Interviewer: The starting design is an 85-residue minibinder: SDEELRIAERYKRQYERIYARLKSLAERLKEQIKIYAEKAKTDGDAKRVLEALIELLKSTLRQMEEIARREEEIKRRIEELKRQQ

Its target is an HTH hxlR-type domain-containing protein from Actinomycetes: MPHQPLCVTEDSRQHTRDLLRRVGDTWSLVVVSQLVDGPRRFTELMRALPDISHRMLAKTLRTLNRDGLVSRTSYPEVPPRVEYDLTPLGHTLLIPLNTLTTWAETHSSEMEDNRTRFDQAQENKHKPHGPL

Predicted structure:
Amino acid sequence: MPHQPLCVTEDSRQHTRDLLRRVGDTWSLVVVSQLVDGPRRFTELMRALPDISHRMLAKTLRTLNRDGLVSRTSYPEVPPRVEYDLTPLGHTLLIPLNTLTTWAETHSSEMEDNRTRFDQAQENKHKPHGPL
Amino acid sequence: SDEELRIAERYKRQYERIYARLKSLAERLKEQIKIYAEKAKTDGDAKRVLEALIELLKSTLRQMEEIARREEEIKRRIEELKRQQ
């Protein structure tokens, strides 16, 4: 069978864009990474992520739960214990996420150097040369 | 050249950091796999999680092998550049 190119249909491109928006959200990425080690309570996630607001963490967890990537379980204890955990689907997301993270880390210096050279070339076109 | 050597040393440090992150992840995954291997004996959802963890570990180990190869290559390049001085 011939190999299909990446993102060959509009539906495929839209699904890819939607996924990239979710994993590109800083809080979604870091929340998912915190859950690699097992289930967490809301307050444990707040302590692990000191820069996130309560409102933002709640929104992030709702989004991940709505997509079926994170489960929320309430245990009938006194007081009730609520835990968040990666679903089986959420665990499978870590594979492409870790691959993309490693690629970005591996190539980030080269991309930064390329941007610097581009910016310096543009600046030199607009900047007078010579002694003052 | 000194500039080529500085660039090569920067890449070596970058590869060392990436390898350390991947190694830490692999160790954490091995621990979670132990937990879910026991749970998976009696829980189908835990079995699905176990399978995902094993696939992630395999992917992580493959990435570690690639980064180790890059690190070995850059070490040889650094040694060559030092001999040219």
């Amino acid at each position: 069978m011939p190999h299909q190119p990446l993102c060959v249909t509009e539906d495929s491109r839209q699904h890819t864009r939607d996924l990239l928006r979710r994993v590109g959200d800083t809080w979604s990425l870091v929340v998912v990474s915190q859950l690699v080690d097992g289930p967490r309570r809301f307050t444990e996630l707040m302590r692990a992520l000191p820069d996130i607001s309560h409102r933002m963490l709640a929104k992030t967890l709702r989004t991940l739960n709505r997509d079926g990537l994170v489960s929320r379980t309430s245990y009938p204890e006194v007081p009730p214990r609520v835990e968040y955990d990666l679903t089986p689907l959420g665990h499978t997301l870590l594979i492409p996420l870790n691959t993309l993270t490693t690629w970005a880390e591996t190539h980030s210096s080269e991309m930064e150097d390329n941007r610097t050279r581009f910016d310096q070339a543009q600046e030199n076109k607009h900047k007078p040369h010579g002694p003052l | 050249s000194d500039e080529e050597l500085r660039i090569a040393e920067r890449y070596k440090r970058q590869y060392e950091r990436i390898y350390a992150r991947l190694k830490s992840l692999a160790e954490r995954l091995k621990e979670q796999i132990k937990i879910y291997a026991e749970k998976a004996k009696t829980d189908g959802d835990a079995k699905r999680v176990l399978e995902a963890l094993i696939e992630l570990l395999k992917s992580t180990l493959r990435q570690m092998e690639e980064i180790a190869r890059r690190e070995e290559e850059i070490k040889r390049r650094i040694e060559e550049l030092k001999r040219q001085q």

How does the binder sit?

Designer: Every structure and outcome here is computed rather than measured, with binding predicted from a model's interface score. Two binder helices lie against the target. On helix 1, R10, R21 and R28 form salt bridges with the target's D113, E105 and D37, and I18 rests on E105 and T106. Helix 2 follows the target from P88 to T106, with V49, A52 and L56 packing along the way.

Interviewer: What happens with R21H/R48W in the binder?

Designer: R21 hydrogen-bonds to the target's N98 and T102, besides lying against E105 and pairing with its charge. R48 rests on the target's P88. The mutant is predicted to be strongly deleterious and has no reliable pose. Histidine probably lacks the reach and charge for E105, but the bulky tryptophan could also be responsible.

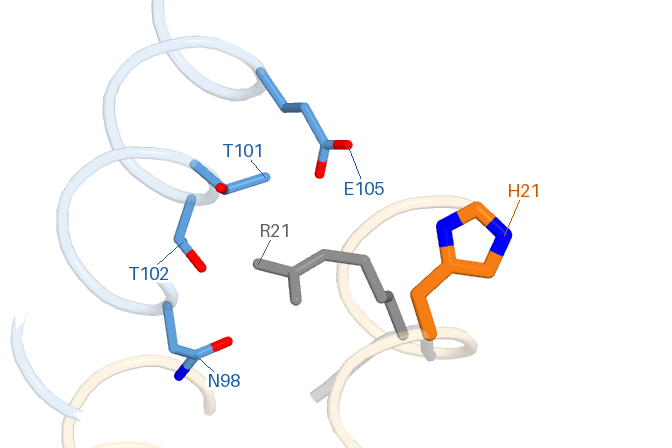
R21H beside the target's N98, T101, T102 and E105, with the old side chain gray, the new one orange and target residues blue. Throughout, dashed lines are the polar contacts of just the one model drawn; a bond that most other predictions lack is treated as absent in the text.

Interviewer: And E55P?

Designer: The binder's E55, in helix 2, only grazes the target's I95. The replacement is expected to reduce affinity sharply, and the binder cannot be placed with confidence. Proline lacks a backbone hydrogen-bond donor, so it likely distorts the helix that presents the neighboring L56.

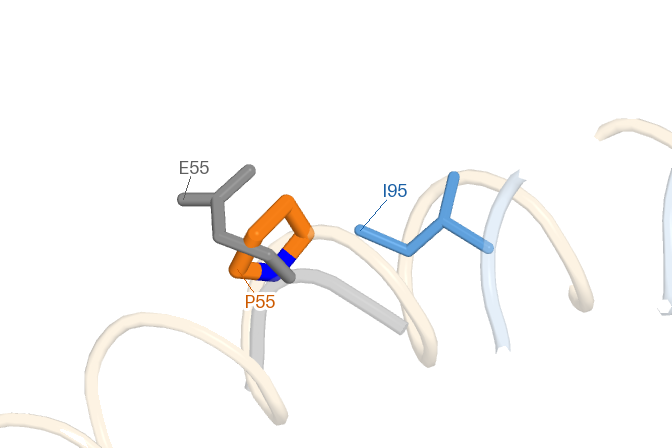
E55P near the target's I95.

Interviewer: What about Q14E/V49I?

Designer: The binder's Q14 hydrogen-bonds to the backbone of the target's E105, while V49 sits against P88 and H91. This pair is inferior by the score, and its pose is uncertain. Glutamate cannot donate a hydrogen bond as glutamine does, and isoleucine may crowd a snug spot, but their effects cannot be separated.

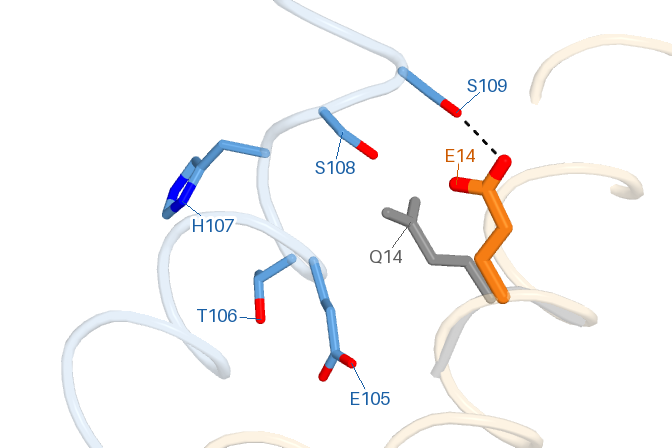
Q14E with target residues E105, T106, H107, S108 and S109.

Interviewer: How does R21Y fare?

Designer: It replaces the arginine that engages the target's N98, T102 and E105. It is predicted to weaken binding greatly, leaving no dependable pose. A rigid, neutral ring presumably cannot reproduce arginine's salt bridge and spread of hydrogen bonds.

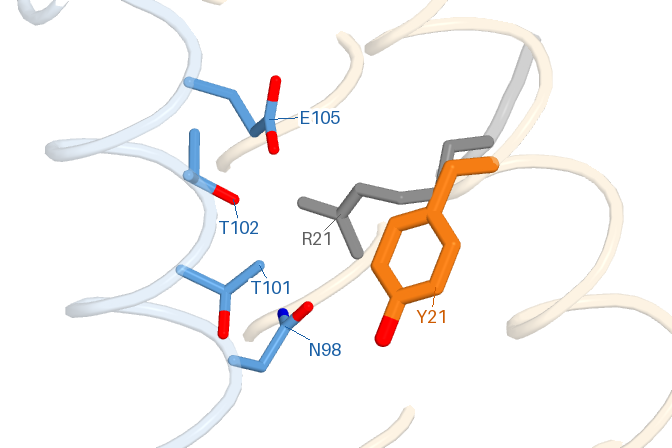
R21Y beside the target's N98, T101, T102 and E105.

Interviewer: What does Y11R/S59N do?

Designer: Both binder residues make only glancing contact, Y11 with the target's S109 and E110, and S59 with T99. The mutant is predicted to be beneficial and becomes the running best. R11 merely brushes E110, but N59 hydrogen-bonds to N98 and T99, and the binder's T60 gains a bond to N98. Asparagine's longer reach is a plausible reason, though neither replacement is tested alone.

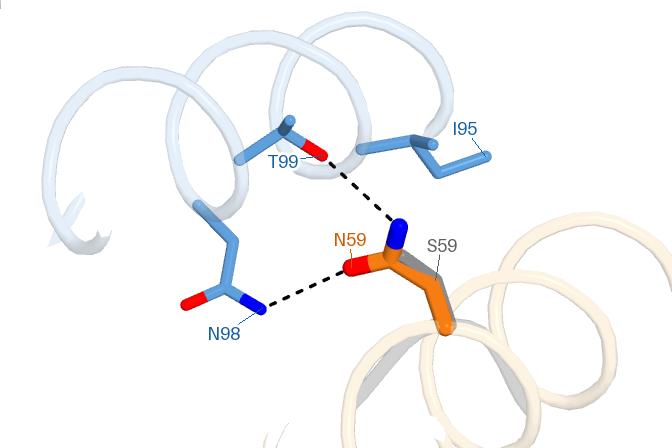
S59N with the target's I95, N98 and T99.

Interviewer: Building on that, what of Q14G/L22F?

Designer: In the running best, Q14 hydrogen-bonds to the target's S109, and L22 lightly touches N98 and T102. The pair is predicted to be severely damaging, with no trustworthy pose. Glycine removes a side chain and tends to destabilize helices, while phenylalanine may be too large here. Either could account for it.

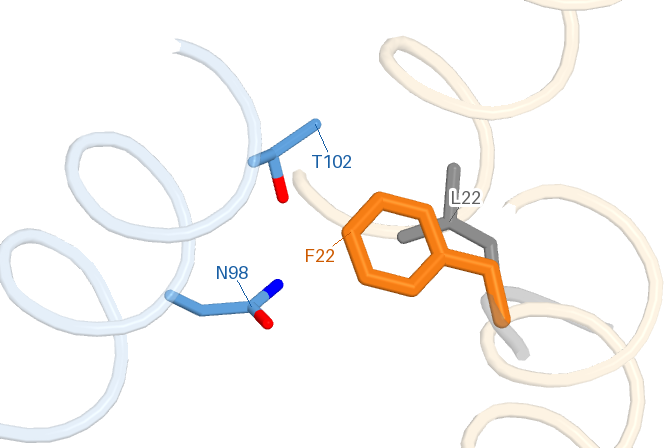
L22F near the target's N98 and T102.

Interviewer: And Q63N?

Designer: The binder's Q63 hydrogen-bonds to the target's T99 and T102 and packs against the latter. The replacement is expected to reduce affinity. N63 still touches T102 but makes neither bond, and the binder's R21 loses its bond to N98. The same amide on a side chain one carbon shorter seems to fall short of the threonines.

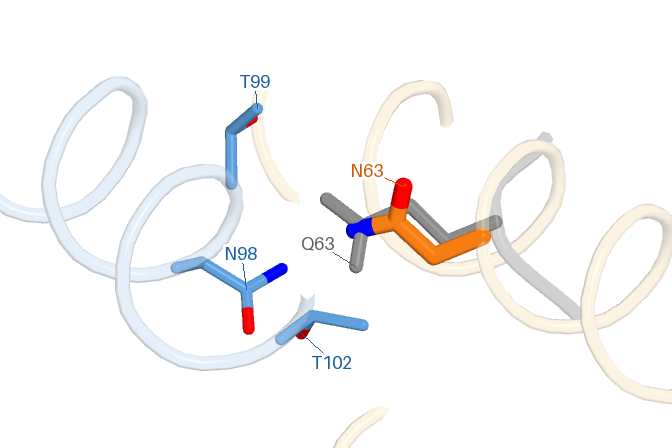
Q63N facing the target's N98, T99 and T102.

Interviewer: What comes of D45T/R48I?

Designer: These helix 2 residues both lean on the target's P88. The mutant is far inferior by the score and yields no convincing pose. Side chains branched next to the backbone may suit the helix poorly or fit the proline badly, but that is conjecture.

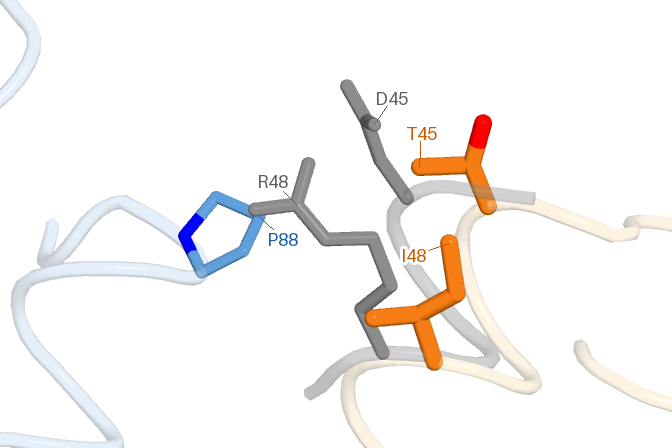
D45T/R48I by the target's P88, with the mutant laid onto the earlier design's pose.

Interviewer: How about R21E?

Designer: R21 still bonds to the target's N98 and T102 and pairs with E105. Reversing its charge is predicted to be deleterious. E21 puts a negative charge close to E105, and hydrogen bonds vanish from the binder's N59 and T60 to N98, and from Q63 to T99. Repulsion probably unsettles this polar patch, although the contacts don't explain why tyrosine's predicted penalty is larger.

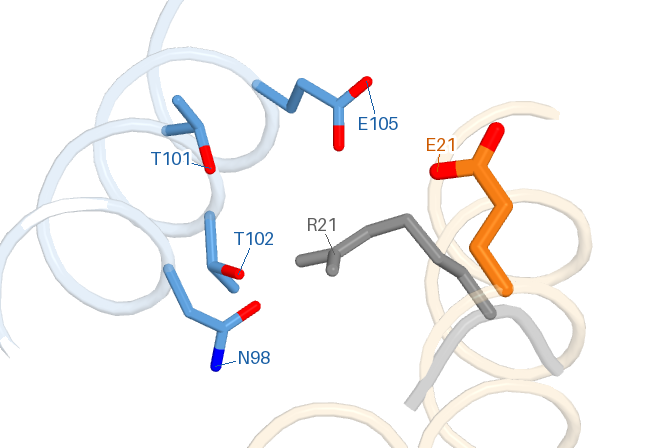
R21E beside the target's N98, T101, T102 and E105.

Interviewer: What is the prediction for L22F/A52L?

Designer: The binder's L22 just reaches the target's N98 and T102, and A52 nestles against H91 and T92. The pair is predicted to weaken binding drastically, and no pose is well supported. Leucine may not fit the alanine's space. However, L22F also appears in Q14G/L22F, so the phenylalanine is just as suspect.

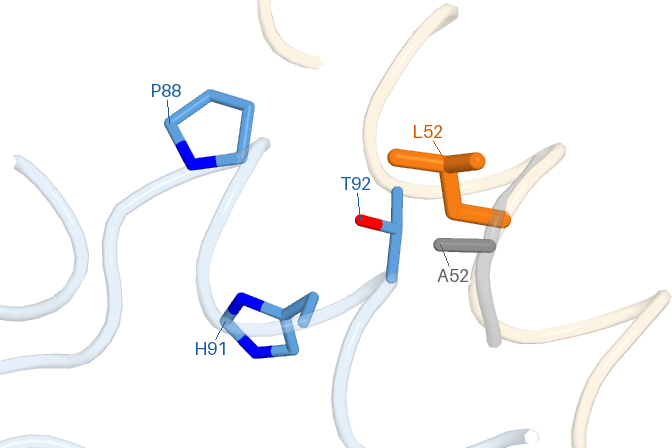
A52L by the target's P88, H91 and T92, with the mutant laid onto the earlier design's pose.

Interviewer: And Q32R?

Designer: Q32, on binder helix 1, lies against D37 in a target loop and hydrogen-bonds to its backbone. The replacement is expected to enhance affinity greatly, and this mutant is the new running best. R32 keeps both contacts, and the binder's R28 now packs against D37 too. A long, positive side chain likely suits this acidic spot, though the small change in contacts doesn't fully explain the size of the gain.

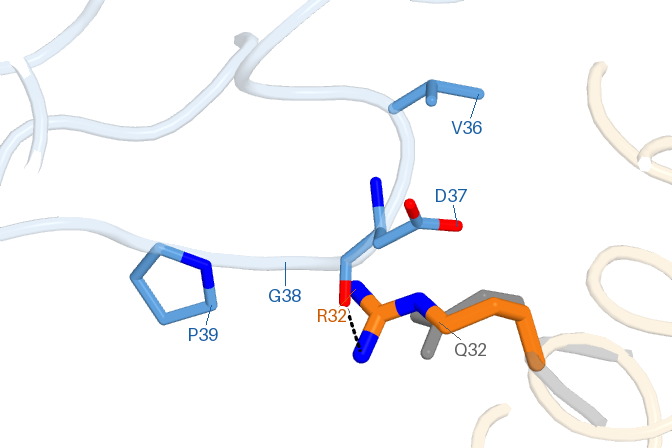
Q32R with the target's V36, D37, G38 and P39.

Interviewer: From there, what does L29M/Q63H do?

Designer: The binder's L29 hardly reaches the target's V36, and Q63 at this stage touches and hydrogen-bonds to T102. The mutant is predicted to be advantageous and takes over as the running best. M29 packs against V36, while H63 bonds to T99 and lies on both threonines. Elsewhere, the binder's R32 gains a bond to H91 and E55 settles onto I95, though L53 leaves H91. Methionine's flexible length and histidine's polar ring may both improve the fit, but neither can be credited alone.

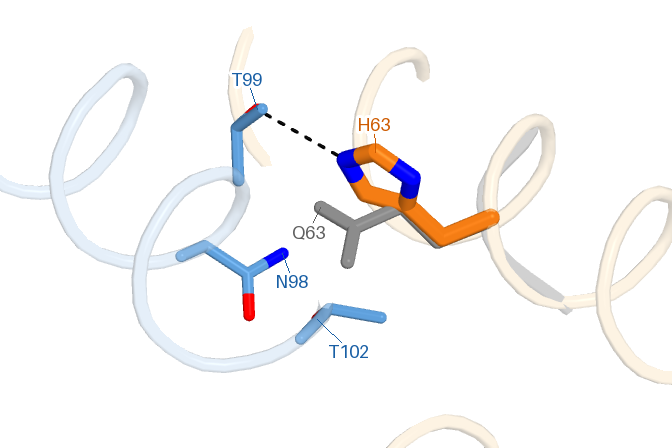
Q63H facing the target's N98, T99 and T102.

Interviewer: What about Q14R/R28K?

Designer: Q14 now only skims the target's S108, while R28 packs on D37 and forms a salt bridge with it. The pair is expected to reduce affinity. Yet R14 hydrogen-bonds to S109, and K28 keeps both interactions with D37, so the contacts leave the loss unexplained.

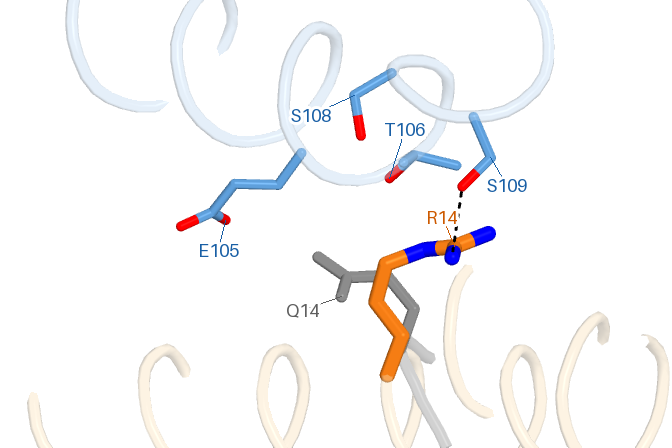
Q14R with the target's E105, T106, S108 and S109.

Interviewer: And I18L/R21K?

Designer: The binder's I18 rests on the target's E105 and T106. R21 hydrogen-bonds to T102 and has its packing and salt bridge with E105. These replacements are predicted to be highly damaging. L18 keeps the same partners, but K21 retains only the salt bridge, and the binder's R32 loses its bond to H91. Charge alone may be insufficient at position 21, though the leucine could contribute to the loss.

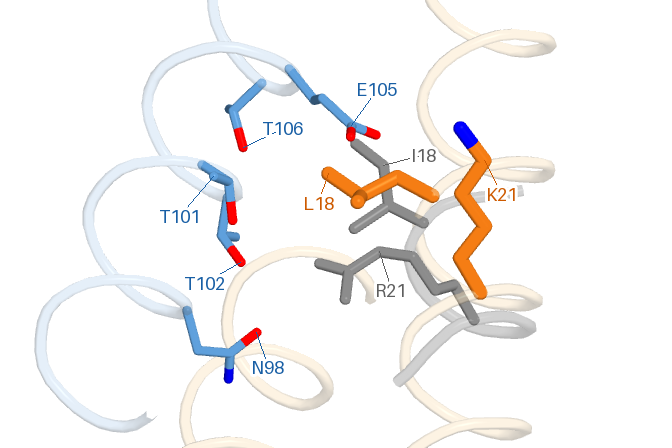
I18L/R21K with the target's N98, T101, T102, E105 and T106.

Interviewer: How does R32N compare?

Designer: The binder's R32 hydrogen-bonds to the target's H91 and the backbone of V36 and D37, and it packs on D37. The replacement is predicted to weaken binding substantially, and the pose becomes unreliable. Short, neutral asparagine probably cannot span these partners, consistent with arginine's predicted advantage over glutamine.

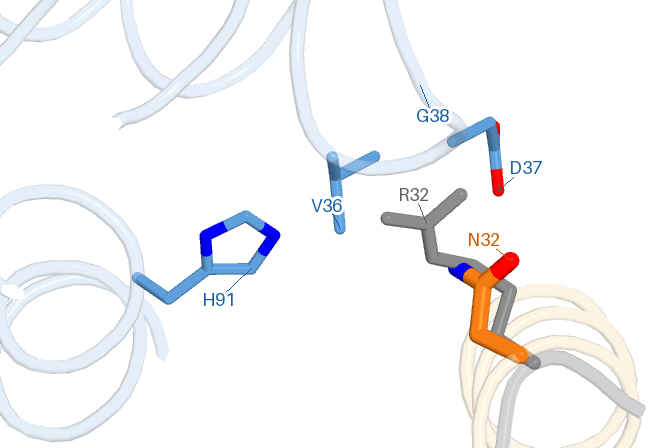
R32N by the target's V36, D37, G38 and H91, with the mutant laid onto the earlier design's pose.

Interviewer: What happens with Q14E/E71Y?

Designer: Q14 has its faint contact with the target's S108, and E71, on helix 2, has no lasting partner on the target. The mutant is predicted to be neutral, so the running best stands. E14 hydrogen-bonds to S109, while Y71 makes no stable contact. Both positions seem peripheral. This casts some suspicion on V49I in the earlier Q14E/V49I, although that was a different background.

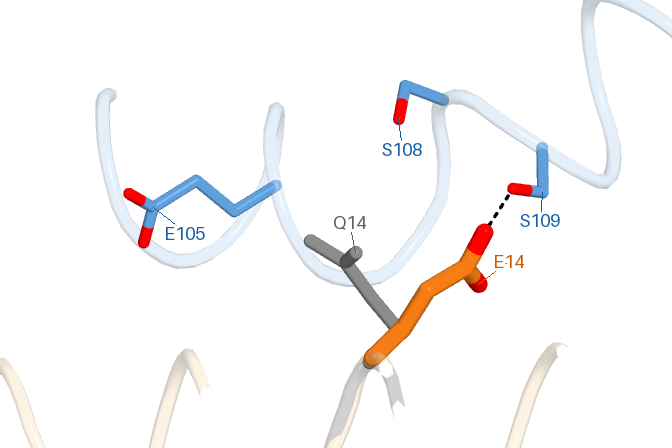
Q14E with the target's E105, S108 and S109.

Interviewer: Which design is best overall?

Designer: The one carrying Y11R/L29M/Q32R/S59N/Q63H, which is far superior to the start by the score and has a confidently predicted interface: SDEELRIAERRKRQYERIYARLKSLAERMKERIKIYAEKAKTDGDAKRVLEALIELLKNTLRHMEEIARREEEIKRRIEELKRQQ

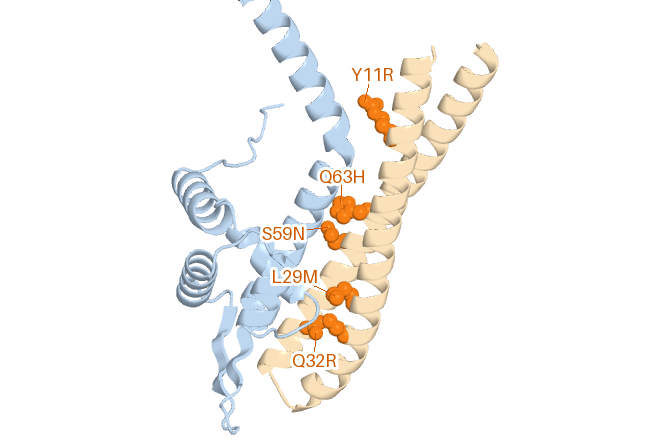
The final complex, with the target pale blue, the binder pale orange and side chains that differ from the start as orange spheres.

Interviewer: So what does this target want from a binder?

Designer: The predictions favor long, positive side chains on helix 1 facing the target's acidic residues. The evidence is clearest for the binder's R21, at E105 and T102, and R32, at V36, D37 and H91. R10 and R28 add salt bridges, while I18 and M29 supply nonpolar packing.

On helix 2, they favor keeping D45, R48, V49, A52 and L56 against the target from P88 to N98. Beyond these come polar side chains able to reach N98, T99 and T102, as the binder's N59, T60 and H63 do.

They disfavor replacing R21, shortening positions 32 or 63 to asparagine, and putting proline within helix 2. Extra bulk at 22, 48, 49 or 52 also looks risky, though that evidence comes only from paired replacements.